# Side-chain preferences at an antibody interface with a Bacillota PPC domain

## The starting design and its site

The starting design was an antibody Fv modelled against a patch of strands and loops on a PPC domain-containing protein from Bacillota.

Target sequence: MEYKIFANGNEPVIALRLDPGDEMIASILEVGEKENIQAATIEGIGATDDVTIGIMDLNAKEYKLTHYTEPFEITAIAGNLSRKDGKAYLHSHINLGGVDGVVKGGHLDRCVISVTAEIFIRVIDGAIHRTYHDGIGINQMIF

Starting design: VH: QVQLVQSGAEVKKPGASVKVSCKAFGYTFTDHQIHWVRQAPGQGLEWVGWINPGLGYTNYAQKFQGRVTMTRDTSISTAYMELSRLRSDDTAVYYCARLSRSSPTLDIWGQGTMVTVSS VL: DIQMTQSPSSVSASVGDRVTIACRASESIKSFLNWYQQRPGKAPQLLIYAASNLASGVPSRFSGSGSGTDFTLTINSLQPEDFATYYCQQFLLRPVTFGGGTKLEIK

Predicted complex (target, then binder):
């Protein structure tokens, strides 16, 4: 992967390109740690043929995961960077467009890039922290 | 019925190249990545890389970058791995393996191809 | 790269024994861990996927557990056909990496 930082005062914009074989979550988190990002928005597009998405099961307090190996267009990734226990934390959802025009989507658990991904990270001047919420089984934003 | 069938054993001298083939049967060849894994005699498994047969994109382990080329011929459902500038430590069984559609695993493996590099 | 460490490197056991094999990742791989069985002279075969799920046709005497960095494969009531080498593998990130293997030998 490669990225470039565009200056904008205390709220820079980072353009990130992922290459074939890069894993999306690990790549975004690497940028989040190296650039000491405390809060940001994430958006992007790309392509994958090795992706795992989830739907939260509230009874089990865990994601029900589905793995796909067929080619998909990543029509949207949307998410945010924050901090949990002093480390970068990514929360993101993804939409996958298939050859038949059917869209699959959910919580992003893993996404290996087949062709490219193009991601913009917009830094927010400030910090957002997360704490595990035992009642619903998620890492919740706290204010 | 679902299987991967590889080409036969090869003996090569240092500095030569080898091209191993992997023919797919019983499934849609372009729907699954093909991974290549090698095993030196008495040693463990080492990942070489993968090819997406539908798109032709590849990803190689850094150790093999510049020496390995993975290709395919979709008309005969066959993947290829070519390794150049062979050294004695490239002596190994080379496996092709298919990425599963339902889980992040290598669910079908070829029988392996022994490549021996000796002077 | 994620390094996978297996222990022990070999174990001698008798038919009917319970055997446990450990696998440790150098960083969290969540549950993206697979186990393969390799009989002498044969290609590896998928045994367990996603840390704990048995592959199709695998006997119930095999089980897997763990998440994050520490994983185990357990064989209850060892059978003669179970004498093989076992490999763990992470599939979270590229490059794909395998453990060094555990050779299970008949005592």
């Amino acid at each position: 992967m490669e990225y470039k930082i565009f200056a904008n005062g205390n709220e820079p914009v980072i353009a990130l390109r992922l290459d074939p074989g890069d894993e999306m979550i690990a790549s975004i988190l690497e940028v989040g740690e190296k650039e000491n990002i405390q809060a940001a928005t994430i958006e992007g597009i790309g392509a994958t043929d090795d992706v795992t998405i989830g739907i939260m099961d509230l009874n089990a307090k865990e994601y029900k995961l589905t793995h796909y190996t067929e080619p998909f267009e990543i029509t949207a990734i949307a998410g945010n960077l924050s901090r949990k226990d002093g480390k970068a934390y990514l929360h993101s959802h993804i939409n996958l467009g298939g050859v038949d025009g059917v869209v699959k989507g959910g919580h992003l658990d893993r996404c290996v890039i087949s062709v490219t991904a193009e991601i913009f990270i917009r830094v927010i001047d400030g910090a957002i922290h997360r704490t595990y919420h035992d009642g619903i089984g998620i890492n919740q934003m706290i204010f | 019925q679902v299987q991967l069938v590889q080409s036969g054993a090869e003996v090569k001298k240092p500095g030569a190249s080898v091209k191993v083939s992997c023919k797919a049967f019983g499934y849609t060849f372009t729907d699954h990545q093909i991974h290549w894994v090698r095993q030196a005699p008495g040693q463990g498994l080492e990942w070489v890389g993968w090819i997406n047969p539908g798109l032709g994109y590849t990803n190689y382990a850094q150790k093999f970058q510049g020496r390995v080329t993975m290709t395919r011929d979709t008309s005969i459902s066959t993947a290829y791995m070519e390794l150049s500038r062979l050294r004695s430590d490239d002596t190994a069984v080379y496996y092709c393996a298919r990425l599963s559609r339902s889980s992040p695993t290598l669910d079908i493996w070829g029988q392996g191809t022994m490549v021996t590099v000796s002077s | 790269d994620i390094q996978m460490t297996q222990s022990p490197s070999s174990v001698s056991a008798s038919v009917g024994d319970r055997v446990t094999i450990a696998c440790r990742a150098s960083e969290s791989i969540k549950s993206f861990l697979n186990w393969y069985q390799q009989r002498p002279g044969k290609a590896p075969q998928l045994l367990i996927y996603a840390a704990s799920n048995l592959a199709s046709g695998v006997p119930s005497r095999f089980s897997g557990s763990g998440s994050g960095t520490d994983f185990t494969l357990t064989i209850n009531s060892l059978q003669p056909e179970d004498f093989a080498t076992y490999y763990c593998q992470q599939f979270l990130l590229r490059p794909v990496t395998f453990g060094g293997g555990t050779k299970l030998e008949i005592k």

All structures and binding outcomes were computed, and nothing was measured. Binder residues carry H: or L: for the heavy or light chain, and target residues have no prefix. Numbering runs sequentially along each chain and follows no antibody scheme.

On the heavy side, H:Gln33 and H:Asn52 hydrogen-bonded to Asp49, while CDR-H3 lay against Asp50, His67 and Thr69 and formed a salt bridge with Glu70. On the light side, CDR-L1 covered Asp109 and Arg110, and CDR-L3 reached from Arg110 to Gly21, Glu23 and Ala26. Each trial edited the working design, meaning the best one so far, and was compared with it.

## The light-chain loops from Arg110 to Gly21

Trial 1 made L:Phe91Gln in CDR-L3, and computed binding went down. The phenylalanine had hydrogen-bonded through its backbone to Arg110. Glutamine has the same backbone atoms, but the variant could not be placed reliably, so the contacts left the loss unexplained. The edit was not kept.

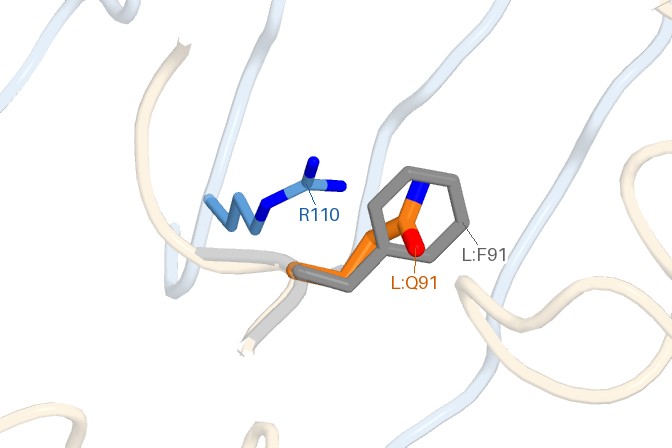
L:Phe91Gln beside Arg110, with the old side chain in gray, the new one in orange and the target in blue. Each close-up shows one of several predicted models, with close polar atoms joined by dashes; only those that persist from model to model count as bonds in the text.

In trial 2, L:Leu93Lys, also in CDR-L3, was predicted to weaken binding. Leucine had rested against Glu23 and the helical residue Ala26. Lysine might in principle pair with the glutamate, but the model gave no dependable pose. A charged group may have been a poor replacement for compact nonpolar packing.

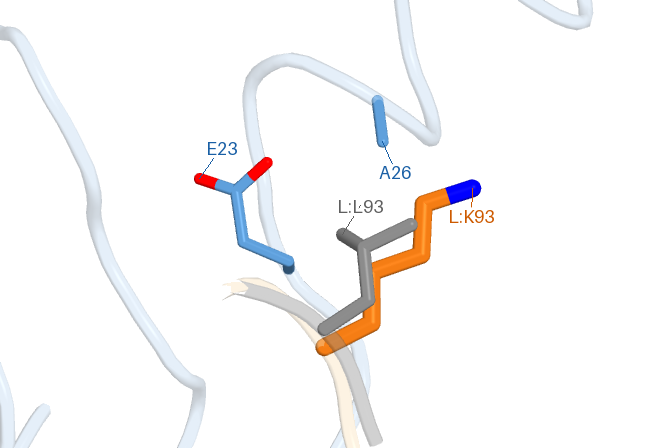
L:Leu93Lys with target residues Glu23 and Ala26.

Trial 3, L:Lys30Tyr in CDR-L1, was predicted to be strongly damaging. Lysine had formed both a salt bridge with Asp109 and a hydrogen bond to its backbone. The variant's placement was uncertain, but tyrosine has no positive charge, so loss of the ion pair was a likely cause.

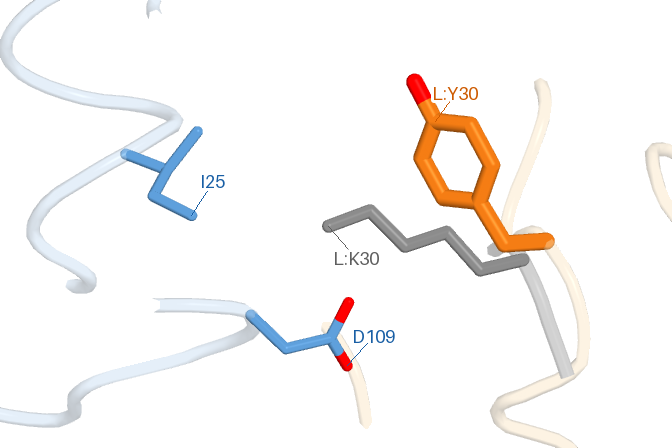
L:Lys30Tyr laid onto the earlier design's pose, with Ile25 and Asp109.

With L:Leu92Gly in trial 4, computed binding fell steeply. This CDR-L3 leucine had lain against Arg110 while its backbone hydrogen-bonded to the same residue. No trustworthy pose emerged for glycine, which presumably removed the packing surface and may also have loosened the loop.

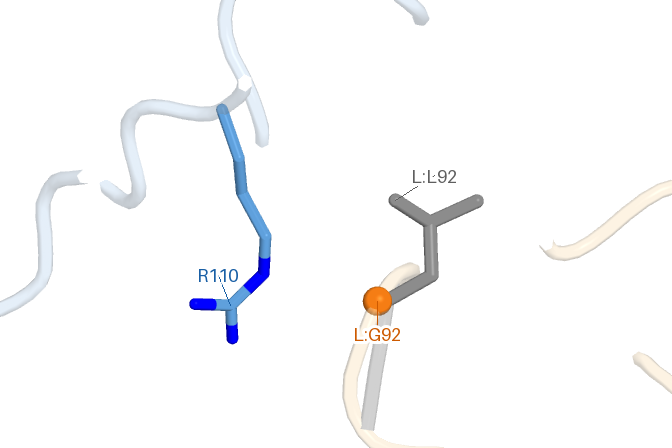
L:Leu92Gly superimposed on the earlier design's pose, next to Arg110.

Trial 5 introduced L:Leu93Phe, which was predicted to weaken binding greatly. Phenylalanine is nonpolar like leucine, but its rigid ring may have been too bulky for the space by Glu23 and Ala26. The structure was too uncertain to confirm this. The starting design remained the working design.

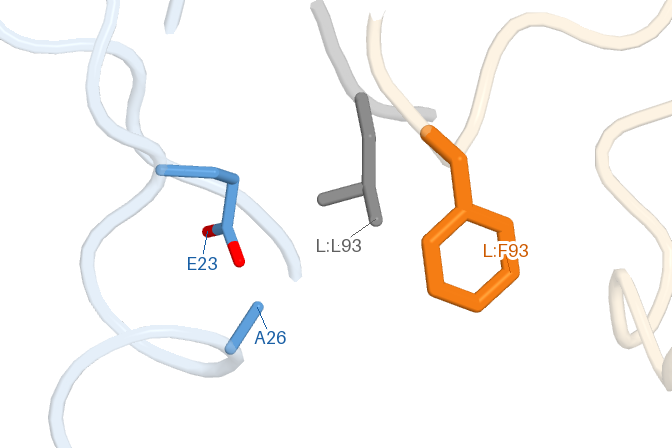
L:Leu93Phe shown with Glu23 and Ala26.

In trial 6, L:Phe32Tyr in CDR-L1 was predicted to be advantageous. Phenylalanine had touched Thr52, Asp109 and Arg110. Tyrosine kept the latter two contacts and added a hydrogen bond to Asp109, suggesting that a ring with a hydroxyl suited this charged surface.

Elsewhere, H:Tyr57 met Ser114, H:Pro104 met Arg110 and the H:Ser100 backbone bonded to His67, while L:Arg94 lost contact with Val112. The edit was carried forward.

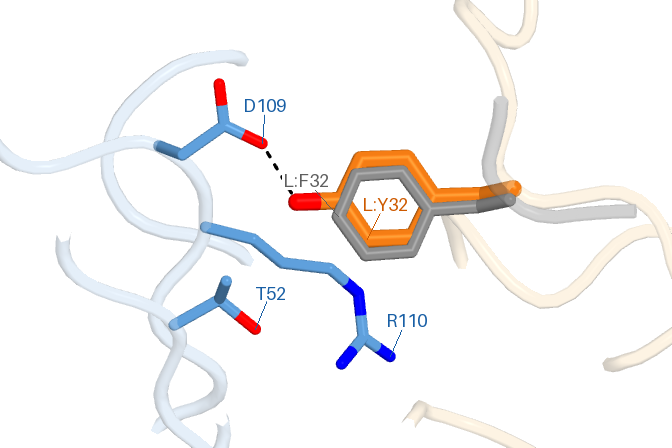
L:Phe32Tyr among Thr52, Asp109 and Arg110.

Trial 7 repeated L:Phe91Gln, now alongside L:Tyr32, and computed binding went up. The backbone bond to Arg110 persisted, and L:Arg94 gained a hydrogen bond to the Pro20 backbone. Packing was lost between H:Tyr57 and Ser114 and between L:Tyr32 and Asp109.

These shifts gave no clear mechanism. However, only L:Phe32Tyr distinguished this background from that of trial 1, so the predicted value of glutamine depended on that edit. L:Gln91 joined the working design.

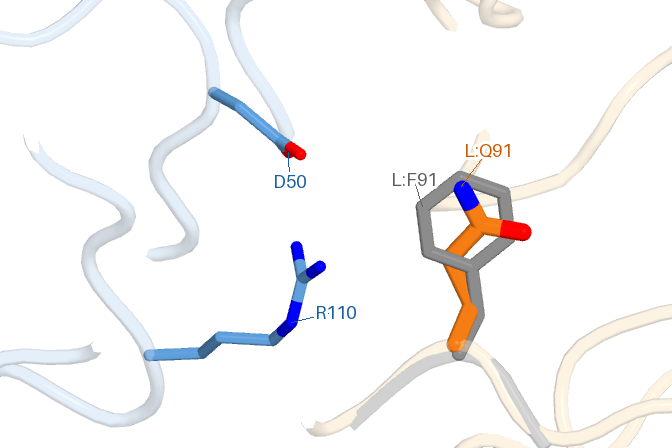
L:Phe91Gln with Asp50 and Arg110.

Trial 8, L:Arg94Thr in CDR-L3, was predicted to strengthen binding. Arginine had bonded to the backbones of Pro20 and Gly21 and formed a salt bridge with Asp22. Threonine kept only the Gly21 bond, but H:Asn59 regained contact with Gly21 and L:Lys30 recovered its salt bridge with Asp109.

The short, neutral side chain may have let its neighbours settle better. It also removed a positive charge that had lain near Arg110 in the starting design. The edit was retained.

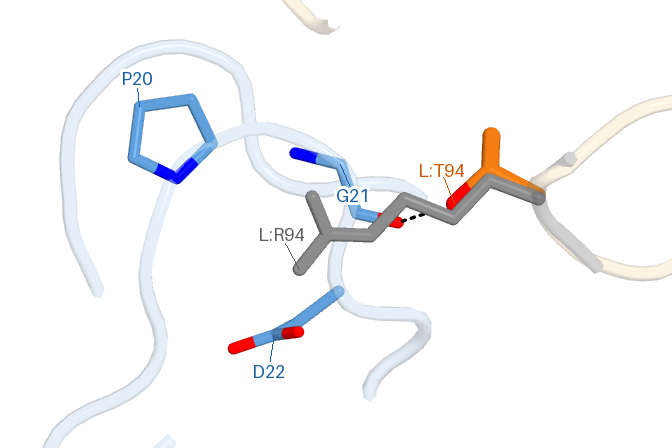
L:Arg94Thr beside Pro20, Gly21 and Asp22.

## The His67 to Glu70 edge and the Asp109 patch

Computed binding dropped sharply with H:Ser100His, the CDR-H3 edit of trial 9. Both residues made a backbone hydrogen bond to His67. With histidine, however, the adjacent H:Arg101 lost its bond to the His67 backbone and its contact with Tyr68. The larger side chain probably disturbed how the loop lay along this strand, and serine stayed.

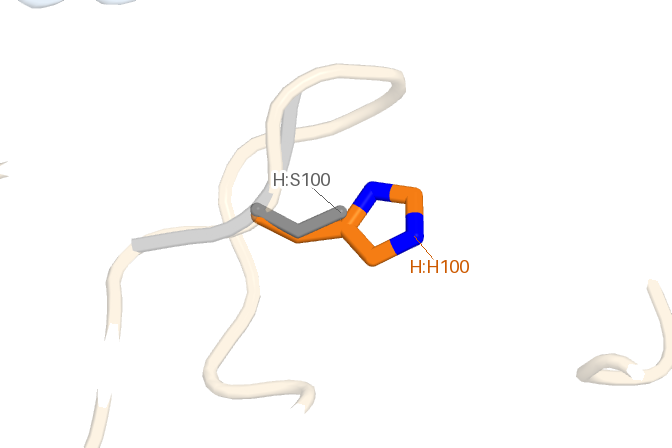
H:Ser100His, with no target residue close enough to be drawn.

Trial 10 placed L:Lys30Phe in CDR-L1 and was predicted to be severely damaging. A phenyl ring can supply neither the salt bridge nor the hydrogen bond that lysine made with Asp109. Although the variant's pose was unreliable, the result agreed with trial 3 in suggesting that an aromatic ring could not stand in for the charged amine.

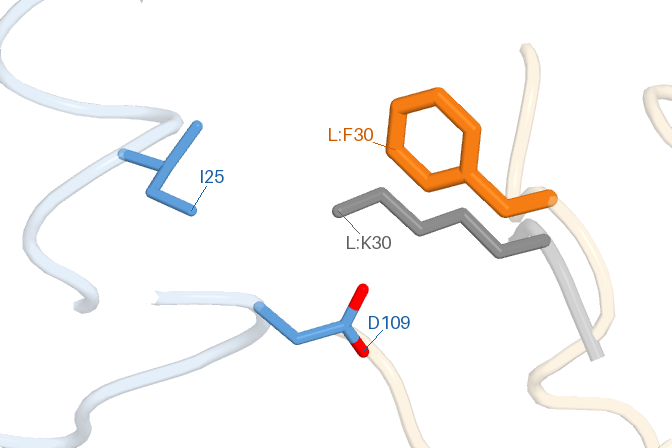
L:Lys30Phe with Ile25 and Asp109.

In trial 11, H:Asp31Met in CDR-H1 was predicted to be tolerated, with computed binding essentially unchanged. Aspartate and methionine each bonded to Thr69 through the backbone and lay against Glu70. These contacts apparently depended little on side-chain identity. The working design kept aspartate.

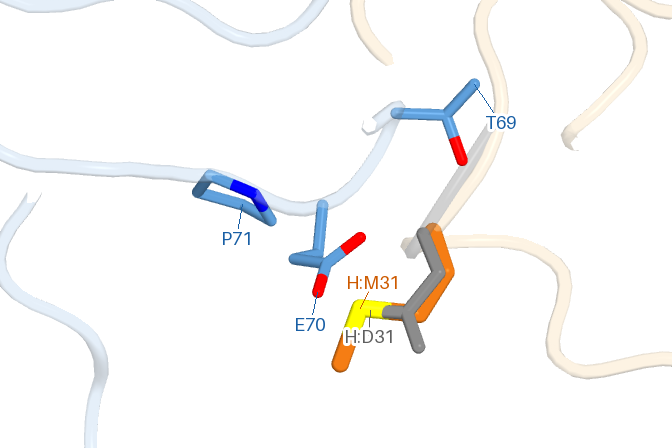
H:Asp31Met near Thr69, Glu70 and Pro71.

Trial 12 made H:Ser100Gly in CDR-H3, and computed binding rose. The backbone bond to His67 was present before and after, so the contacts did not account for the gain. Glycine may have eased crowding or permitted a more favorable loop conformation. It entered the working design.

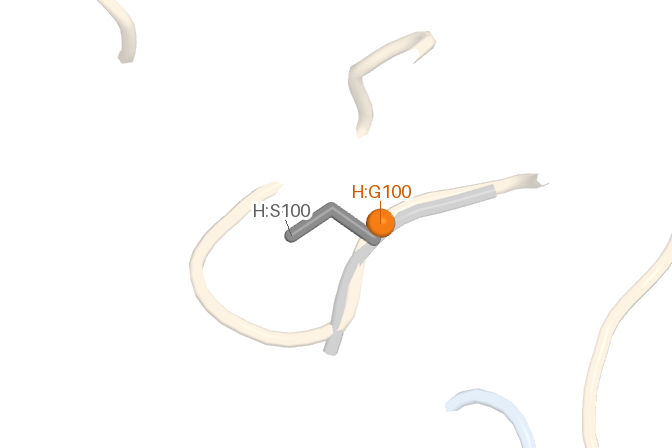
H:Ser100Gly, with no target residue within drawing range.

In trial 13, the reversion L:Tyr32Phe was predicted to weaken binding. The ring still lay on Arg110 but lost both its hydrogen bond and its packing with Asp109. Together with trial 6, this pointed to the hydroxyl as the useful feature, and tyrosine was retained.

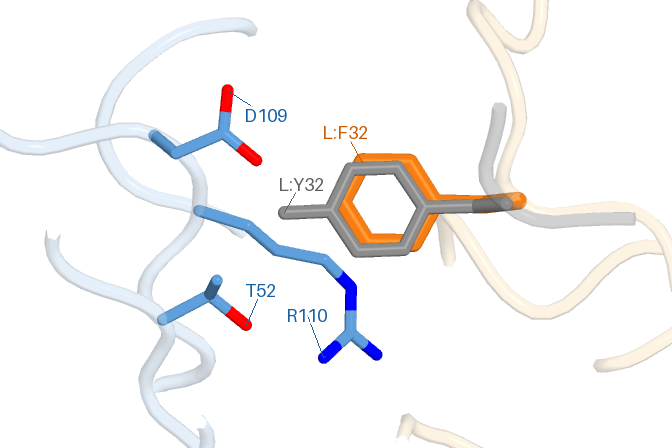
L:Tyr32Phe with Thr52, Asp109 and Arg110.

With H:Gly100Tyr in trial 14, computed binding went down by a wide margin. The backbone bond to His67 survived, leaving no lost contact to explain the result. As with histidine, a bulky ring may have strained a loop that needed a small residue here. The edit was discarded.

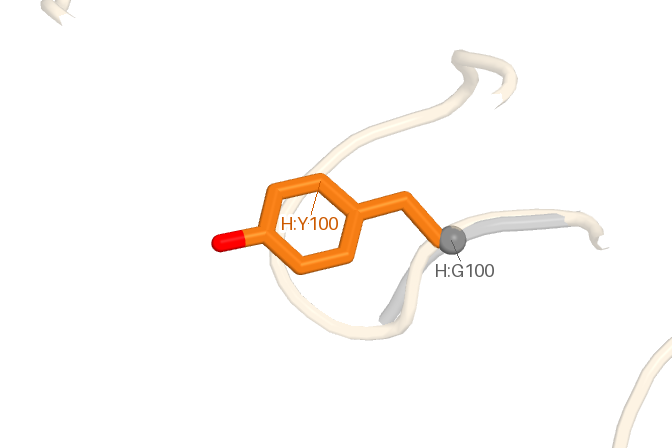
H:Gly100Tyr, with no target residue near enough to show.

## The whole interface

The best design was that of trial 12, carrying L:Phe32Tyr + L:Phe91Gln + L:Arg94Thr + H:Ser100Gly. Its predicted binding was far better than that of the starting design, and its interface was modelled with confidence.

Final design: VH: QVQLVQSGAEVKKPGASVKVSCKAFGYTFTDHQIHWVRQAPGQGLEWVGWINPGLGYTNYAQKFQGRVTMTRDTSISTAYMELSRLRSDDTAVYYCARLGRSSPTLDIWGQGTMVTVSS VL: DIQMTQSPSSVSASVGDRVTIACRASESIKSYLNWYQQRPGKAPQLLIYAASNLASGVPSRFSGSGSGTDFTLTINSLQPEDFATYYCQQQLLTPVTFGGGTKLEIK

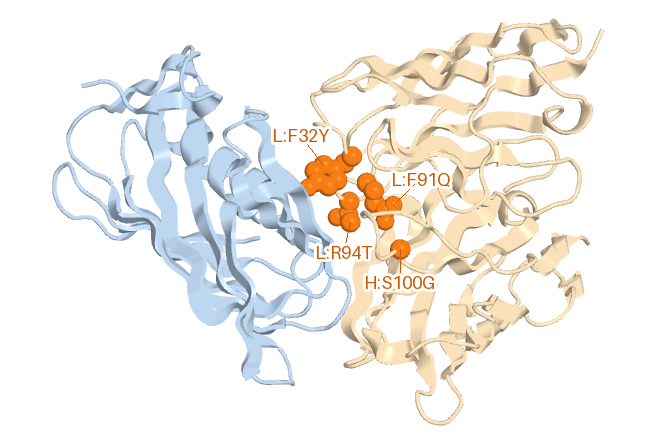
The final complex, with the target in pale blue, the binder in pale orange and side chains that differ from the start as orange spheres.

The predictions favored a light chain that met Asp109 with both the positive charge of L:Lys30 and the hydroxyl of L:Tyr32, and that covered Arg110 with L:Tyr32 and L:Leu92. Glutamine was preferred at L:91 only once the tyrosine was present. Near Gly21 and Glu23, the models favored aliphatic leucine at L:93 and short, neutral threonine at L:94.

In the heavy chain, the edge from His67 to Glu70 was held by backbone hydrogen bonds, packing and the H:Arg101 salt bridge. Glycine was preferred at H:100, whereas H:31 accepted aspartate or methionine. The amides of H:Gln33 and H:Asn52 bonded to Asp49 in both the starting and final models but were never varied.

The predictions argued against aromatic rings at L:30 or H:100, removal of the side chain at L:92, and lysine or phenylalanine at L:93.